Engineer: The target is the minor tail protein, or possibly one domain of it: MSRRLPASDPRVVGGTYFSGYWRMEYVVLEMDTVGDLTWFTVGWQDDRITTHCTAWDPRRDRVISQPSP

The starting design is an 87-residue minibinder: HNYPKLGVAAEAHEVGKKIEVEVFVMFKGDKDVKSETVTLSKNKKDSKVFTLDGTTVVAIKDDDGVHVEADHNGETLSVPAPIRPKQ

Modelled complex:
């Protein structure tokens, strides 16, 4: 069984987003699929780098910017 | 950064009067994910501490829901454990 990202999740490598859970902006540095999970490696404004799986919550998460096509 | 390559994820689901919390750890570069499930009380605040693949983990049920705090060699991370329906 796969926990693939839903098509409505806007996140791409290079995009900047706001997390409602962490209440902070982050940039997506890497995305990888391991163990049927999509792992996001993200950079925070204080230079921390973390890796986790999170669902996009459209009620509280926001797109700040994304790479140009 | 010469920061550890630890990844942490969690999800939770209700089973009767309990909440099962599945915690996943993954070290970047490995093609494997280790997991463990712990059980918390649904109707009161609760927590469990355990070690998963060298990472110290606390799974926490509070008034706002379930989350997981992880510590690997001094690096800490807190992630949500969204409650999902059992299939």
């Amino acid at each position: 069984m796969s926990r693939r990202l839903p098509a409505s999740d806007p996140r791409v490598v290079g995009g900047t987003y706001f997390s409602g859970y962490w209440r902070m902006e982050y940039v997506v540095l890497e995305m990888d699929t391991v163990g049927d999970l999509t792992w996001f490696t993200v950079g925070w404004q204080d230079d921390r780098i973390t890796t986790h799986c999170t669902a996009w919550d459209p009620r509280r998460d926001r797109v700040i910017s994304q790479p140009s096509p | 950064h010469n920061y550890p390559k630890l990844g942490v994820a969690a999800e939770a689901h209700e089973v009767g009067k309990k909440i099962e919390v599945e915690v996943f750890v993954m070290f970047k570069g490995d093609k494997d994910v280790k997991s463990e499930t712990v059980t918390l009380s649904k109707n009161k605040k609760d927590s469990k501490v355990f070690t998963l693949d060298g990472t110290t983990v606390v799974a926490i049920k509070d008034d706002d829901g379930v989350h997981v705090e992880a510590d690997h060699n001094g690096e800490t991370l807190s992630v949500p454990a969204p409650i999902r329906p059992k299939q």

Analyst: Every structure and binding effect here is a computed best guess, not a measurement.

Engineer: How should the F24E/S78L mutant rank against the starting design?

Analyst: Far below it in predicted binding, with no reliable placement on the target. In the starting design, binder Phe24 lies against target Leu37 and Trp39, while binder Ser78 hydrogen-bonds to target Tyr21 and Trp22. Putting a charge on a hydrophobic patch and removing a polar side chain could each be costly. The starting design remains the current lead.

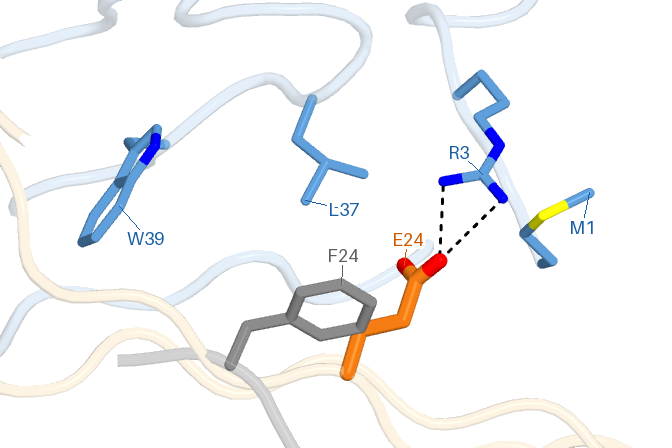
F24E near target Leu37 and Trp39, with the old side chain gray, the new one orange and target residues blue. The close-ups each come from a single predicted structure, whose polar contacts are dashed; a bond that most other predictions lack is treated as absent in the text.

Engineer: E11R/M26E/V33I/Q87L: good idea or bad idea?

Analyst: Bad idea; predicted binding drops. Binder residue 11 trades a salt bridge with target Arg3 for one with Asp36, and binder Ile33 keeps valine's contacts. Binder Glu26 still meets target Trp39 but loses Val34, and binder Lys28 loses its salt bridge to target Glu30. An acid at 26 may suit this acidic neighborhood poorly.

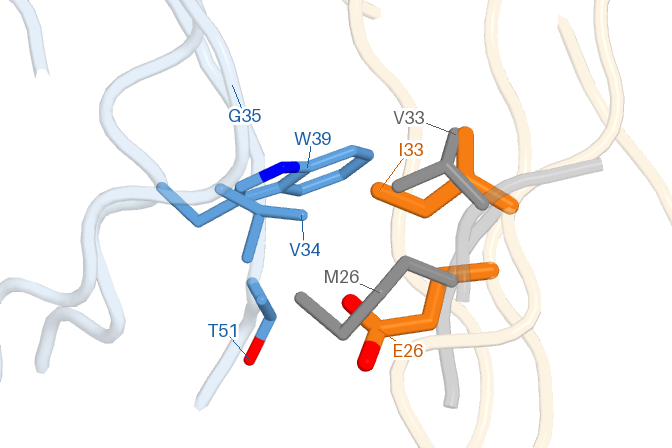
V33I and M26E near target Val34 and Trp39.

Engineer: I'm worried V8A/L77K might wreck binding. Should I be?

Analyst: Yes, binding is predicted to worsen sharply, and the complex becomes uncertain. Binder Val8 pairs with target Thr51 through its backbone, which alanine could also do, though it favors strands less. Binder Leu77 rests against target Thr50 and His52, where a charged lysine may be unwelcome.

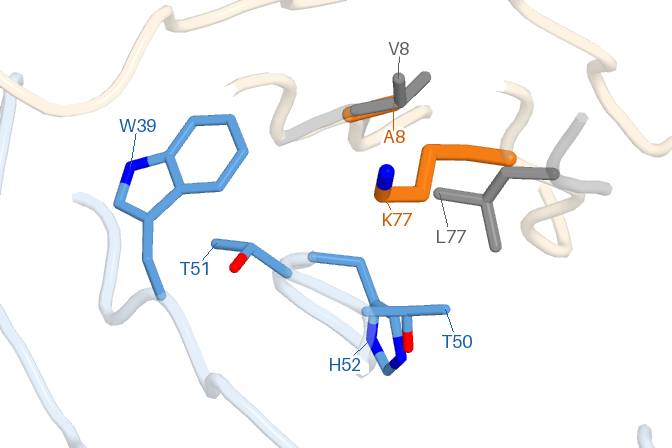
V8A and L77K near target Thr50, Thr51 and His52.

Engineer: Where does L6I/P80A rank against the current lead?

Analyst: Below it, by prediction. Binder residue 6 only grazes target Thr51 either way, and binder Ala80 still meets target Tyr21 and Trp22. Nearby, though, binder Ser78 loses its hydrogen bond to target Tyr21 and binder Leu77 leaves target His52, despite gains elsewhere. Proline's rigidity may help hold that strand in place.

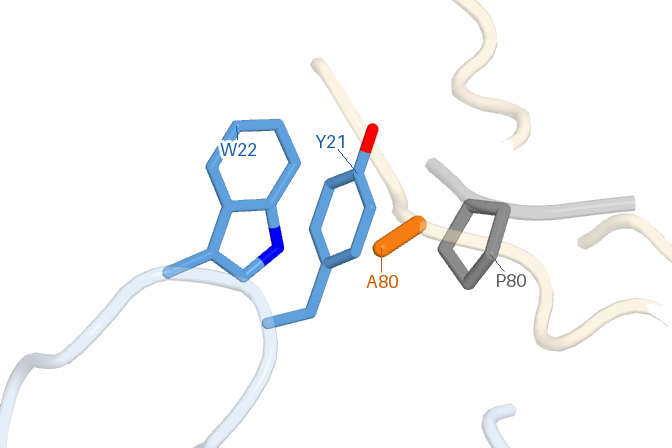
P80A beside target Tyr21 and Trp22.

Engineer: Is G7Y/L77Y a good idea for binding?

Analyst: A bad one: predicted binding falls steeply, and no dependable arrangement emerges. Binder Gly7 sits just within reach of target Trp39 and Thr51, and binder Leu77 already contacts target Thr50 and His52. Either site may lack room for tyrosine.

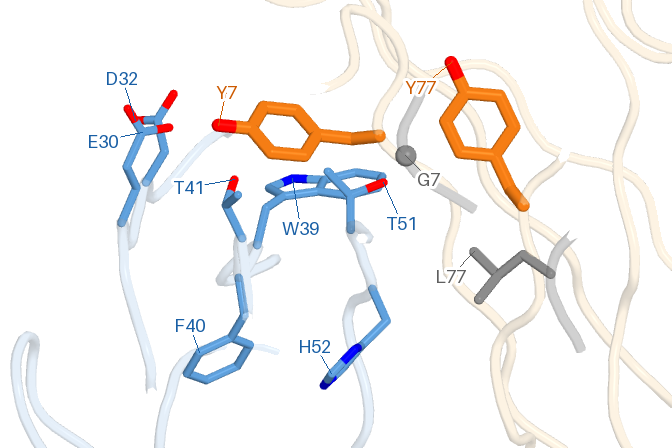
G7Y and L77Y near target Trp39, Thr51 and His52.

Engineer: Should I worry about Y3V/M26Q?

Analyst: Yes, binding is expected to be much worse, with the binder's position in doubt. Binder Tyr3 covers target Ile49, and binder Met26 lies against target Val34 and Trp39. Valine has less reach and glutamine is more polar, so both hydrophobic contacts could suffer.

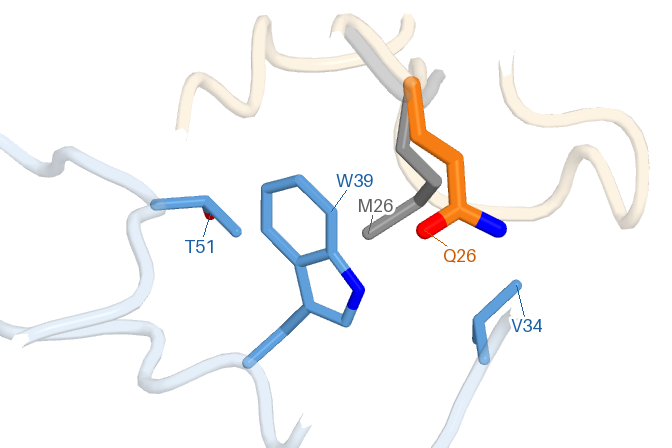
M26Q, laid onto the earlier design's pose, near target Val34 and Trp39.

Engineer: How does H1Q/G7S/D30S/S78E compare with the current lead?

Analyst: It ranks lower in predicted binding. Binder Gln1 gains contact with target Ile49, and binder Ser7 with target Trp39 and Thr51, while binder residue 30 loses a faint touch on target Val34. Binder Glu78 keeps the hydrogen bond to target Tyr21 but loses the backbone bond to Trp22, which may outweigh the gains.

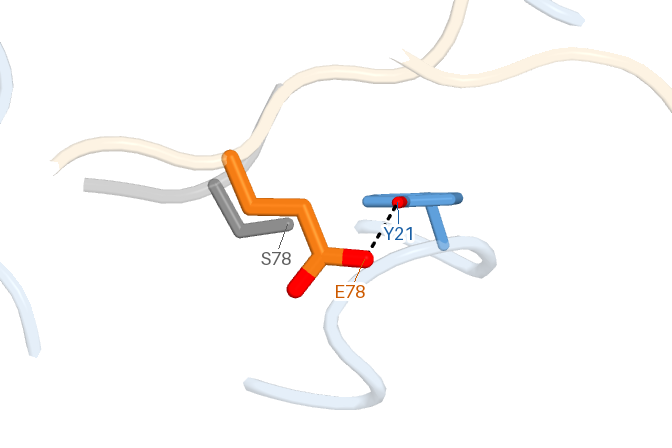
S78E beside target Tyr21.

Engineer: G7P/Q87Y: good or bad for binding?

Analyst: Bad; predicted binding drops heavily, leaving no trustworthy complex. Binder Gln87 has no stable contact to lose, so I suspect position 7. Proline lacks a backbone NH and could distort the binder strand right beside Val8, which pairs with target Thr51.

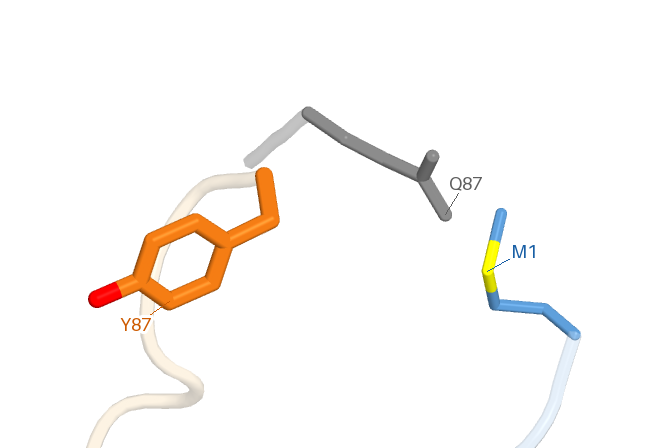
Q87Y, laid onto the earlier design's pose, near target Met1.

Engineer: Could L6M/V8K/E22D/K28H wreck binding?

Analyst: No, predicted binding is about unchanged, so the current lead stays. Binder Lys8 preserves the backbone bond to target Thr51, suggesting some freedom in that side chain. Binder His28 swaps a salt bridge with target Glu30 for a hydrogen bond to Thr51. Binder positions 6 and 22 make little or no contact.

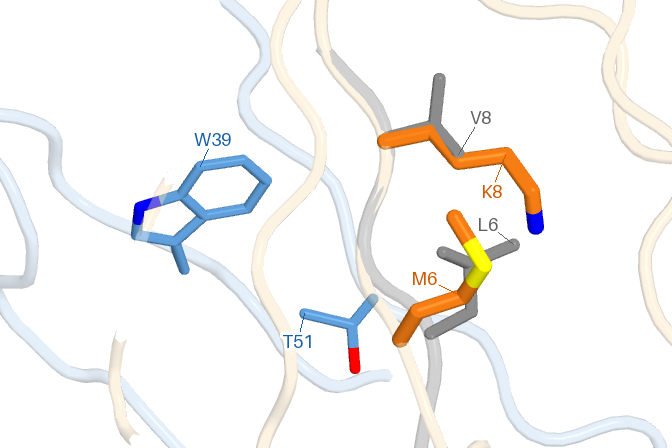
V8K and L6M near target Trp39 and Thr51.

Engineer: How should A9G/H13Y rank?

Analyst: Above the current lead in predicted binding, so both substitutions carry forward. Binder Gly9 only brushes target Trp39 and Cys53, which alanine rested against, but binder Val8 gains a backbone hydrogen bond to target Cys53. Binder His67 also reaches target Tyr21, and binder Val79 reaches target Thr54. Removing the methyl group may let the strands pair more closely. Binder Tyr13 has no stable contact, though an indirect effect is possible.

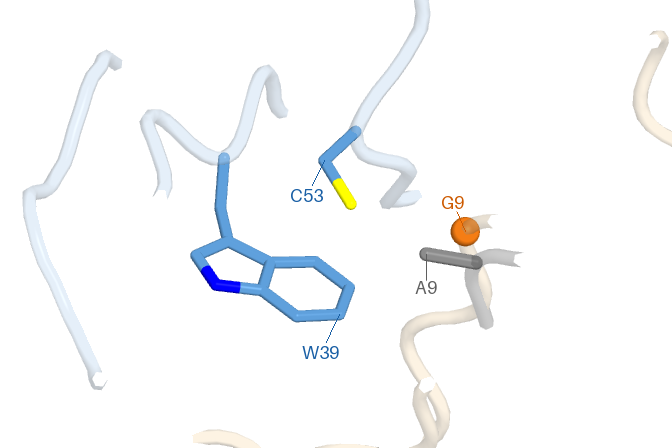
A9G beside target Trp39 and Cys53.

Engineer: G9M/K31E: good idea or bad idea?

Analyst: Bad idea; predicted binding falls a long way. Binder Met9 contacts target Cys53, but the backbone bonds from binder Val8 to target Cys53 and from binder Ser78 to target Trp22 disappear. Bulk at 9 plausibly props the strands apart. Binder Glu31 also brings negative charge to where lysine skimmed target Asp32.

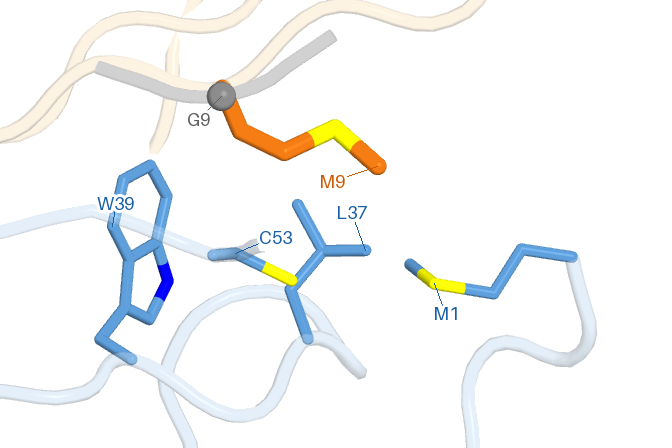
G9M near target Leu37, Trp39 and Cys53.

Engineer: I'm worried about M26R/P82L. Should I be?

Analyst: No, it is predicted to enhance binding and becomes the current lead. Binder Arg26 keeps methionine's contacts with target Val34 and Trp39 and adds a salt bridge to Asp32. Its long stem and positive tip seem to suit a hydrophobic patch with an acidic rim. Binder Leu82 meets target Ala55 and Asp57, where proline made no stable contact. Either substitution or both may be responsible.

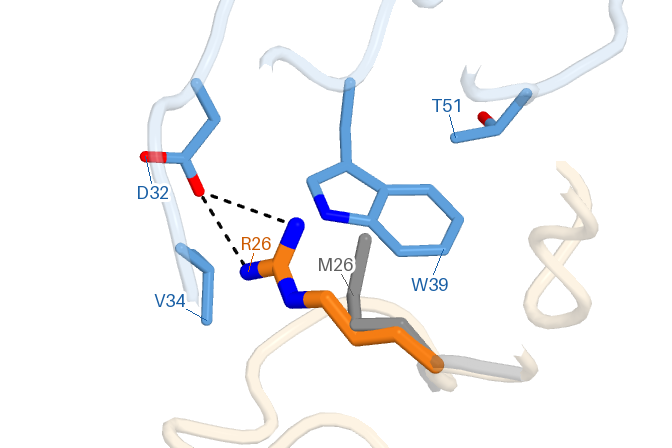
M26R near target Asp32, Val34 and Trp39.

Engineer: Where does L77I/S78D rank?

Analyst: Level with the current lead in predicted binding, so it isn't adopted. Binder Ile77 gives up target Thr50 and His52 and only grazes Thr51. Binder Asp78 keeps the hydrogen bonds to target Tyr21 and Trp22 and fits more closely against Tyr21. A loss and a gain may be cancelling.

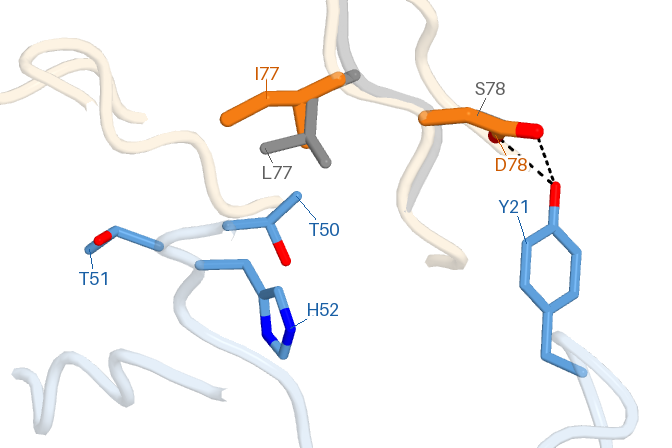
S78D and L77I near target Tyr21, Thr50 and His52.

Engineer: Is E11Q/P80A a good idea?

Analyst: No, predicted binding drops sharply. Binder Gln11 cannot keep the salt bridge to target Arg3. Binder residues 78, 79 and 80 all lose interactions with target Trp22, including the backbone hydrogen bond. That is the second mutant with P80A to disturb this strand, which points toward the proline.

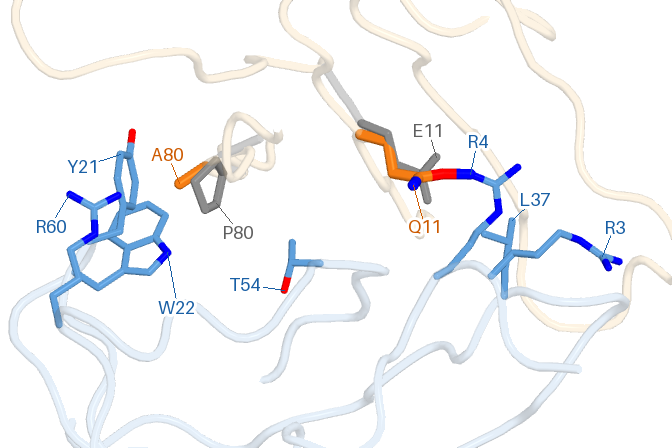
P80A and E11Q near target Arg3, Tyr21 and Trp22.

Engineer: Should I be nervous about P4H/D30N?

Analyst: No, the predictions leave binding about where it is, and the current lead stays. Binder His4 still meets target Thr50 and replaces proline's contact with target Ile49 by a backbone hydrogen bond, but binder Tyr3 loses target Thr41. Binder residue 30 just brushes target Val34 either way.

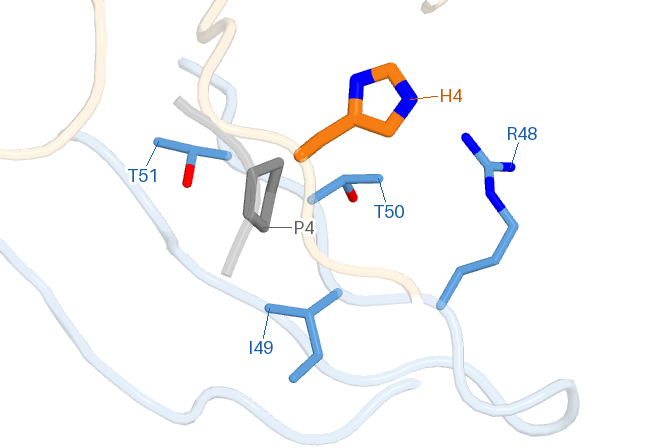
P4H near target Ile49 and Thr50.

Engineer: How does Y3A/L77F rank against the current lead?

Analyst: Below it in predicted binding. Binder Tyr3 spans target Glu30, Thr41 and Ile49, whereas alanine holds none of them, and neighboring Pro4 lets go too. Binder Phe77 loses leucine's contacts with target Thr50 and His52. Position 3 seems to need reach, while 77 seems ill suited to a ring.

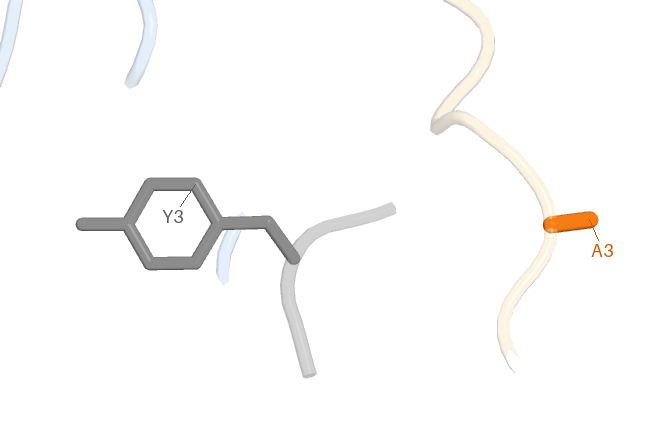
Y3A, with the old binder laid onto the new pose and no target residue close enough to draw.

Engineer: K5N/E11Q/V15D/S78D: good or bad?

Analyst: Good; predicted affinity rises, and all four substitutions join the current lead. Binder Asp78 again keeps both hydrogen bonds and nestles against target Tyr21. Binder Gln11 loses the salt bridge to target Arg3, so that pair appears dispensable. Binder positions 5 and 15 make no stable contact, and several contacts elsewhere vanish, so the contacts don't fully explain the gain.

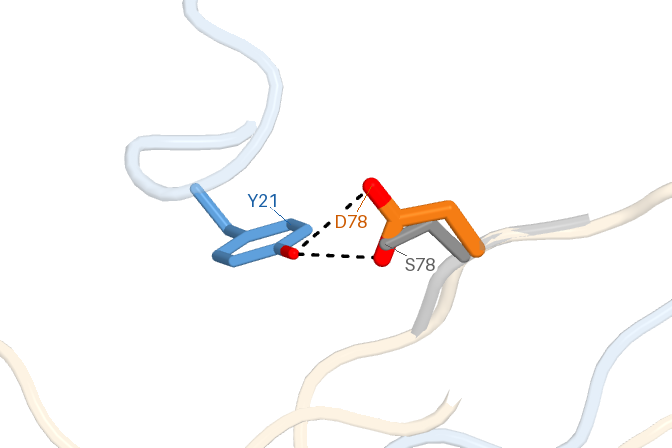
S78D beside target Tyr21.

Engineer: Might F24Y/V33I/D78E/P80F wreck binding?

Analyst: It is predicted to weaken it. Binder Tyr24 and Ile33 keep the old contacts. Binder Glu78, one carbon longer than aspartate, loses the hydrogen bonds to target Tyr21 and Trp22. Binder Phe80 meets both rings but loses target Thr54, and binder Leu82 leaves target Ala55. New contacts elsewhere apparently don't compensate for disturbing this strand.

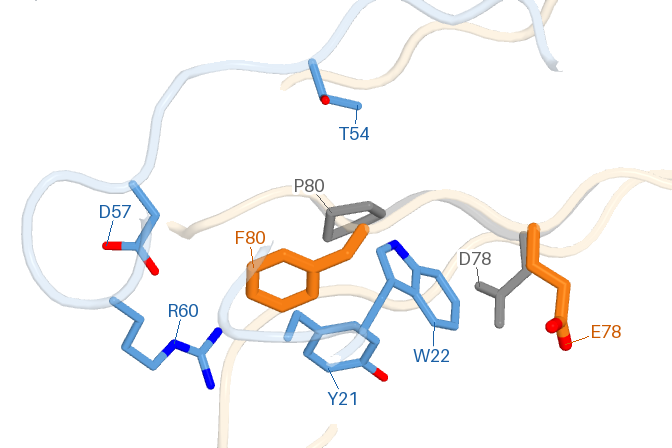
P80F and D78E near target Tyr21, Trp22 and Thr54.

Engineer: How should H1K/H67R rank?

Analyst: Level with the current lead in predicted binding, and it isn't kept. Binder Lys1 loses histidine's contacts with target Asp47 and Ile49, suggesting they matter little. Binder Arg67 lies against target Tyr21 as histidine does.

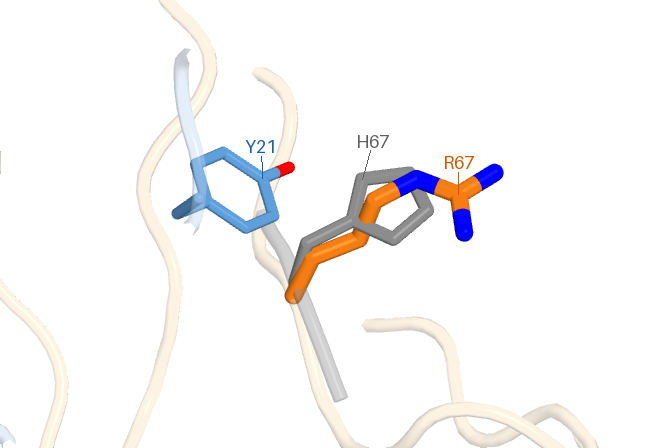
H67R beside target Tyr21.

Engineer: Which design comes out best overall?

Analyst: The one carrying K5N/A9G/E11Q/H13Y/V15D/M26R/S78D/P82L, with a confidently modelled interface and far better predicted binding than the start: HNYPNLGVGAQAYEDGKKIEVEVFVRFKGDKDVKSETVTLSKNKKDSKVFTLDGTTVVAIKDDDGVHVEADHNGETLDVPALIRPKQ

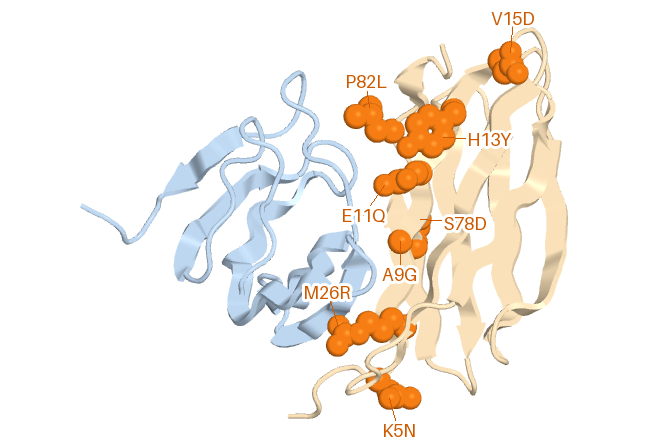
The whole final complex, with the target pale blue, the binder pale orange and side chains that differ from the start as orange spheres.

Engineer: So what does this target want from a binder?

Analyst: The predictions favor close backbone pairing between binder residue 8 and target Thr51 and Cys53, with glycine on either side at binder positions 7 and 9. Over target Val34, Leu37 and Trp39, they favor hydrophobic cover from binder Phe24 and Val33, plus Arg26 reaching target Asp32. Binder Tyr3 supplies a large side chain for target Thr41 and Ile49.

Around target Tyr21 and Trp22, they favor a short hydrogen-bonding residue at binder position 78, aspartate or serine, followed by Val79 and Pro80. Binder position 77 suits leucine or perhaps isoleucine, and Leu82 extends the interface to target Ala55.

Since the substitutions come in groups, the cautions are inferences. The predictions disfavor bulk at binder positions 7 and 9, proline at 7, a smaller residue at 3, acids at 24 or 26, glutamine at 26, rings or lysine at 77, leucine or glutamate at 78, and replacing Pro80.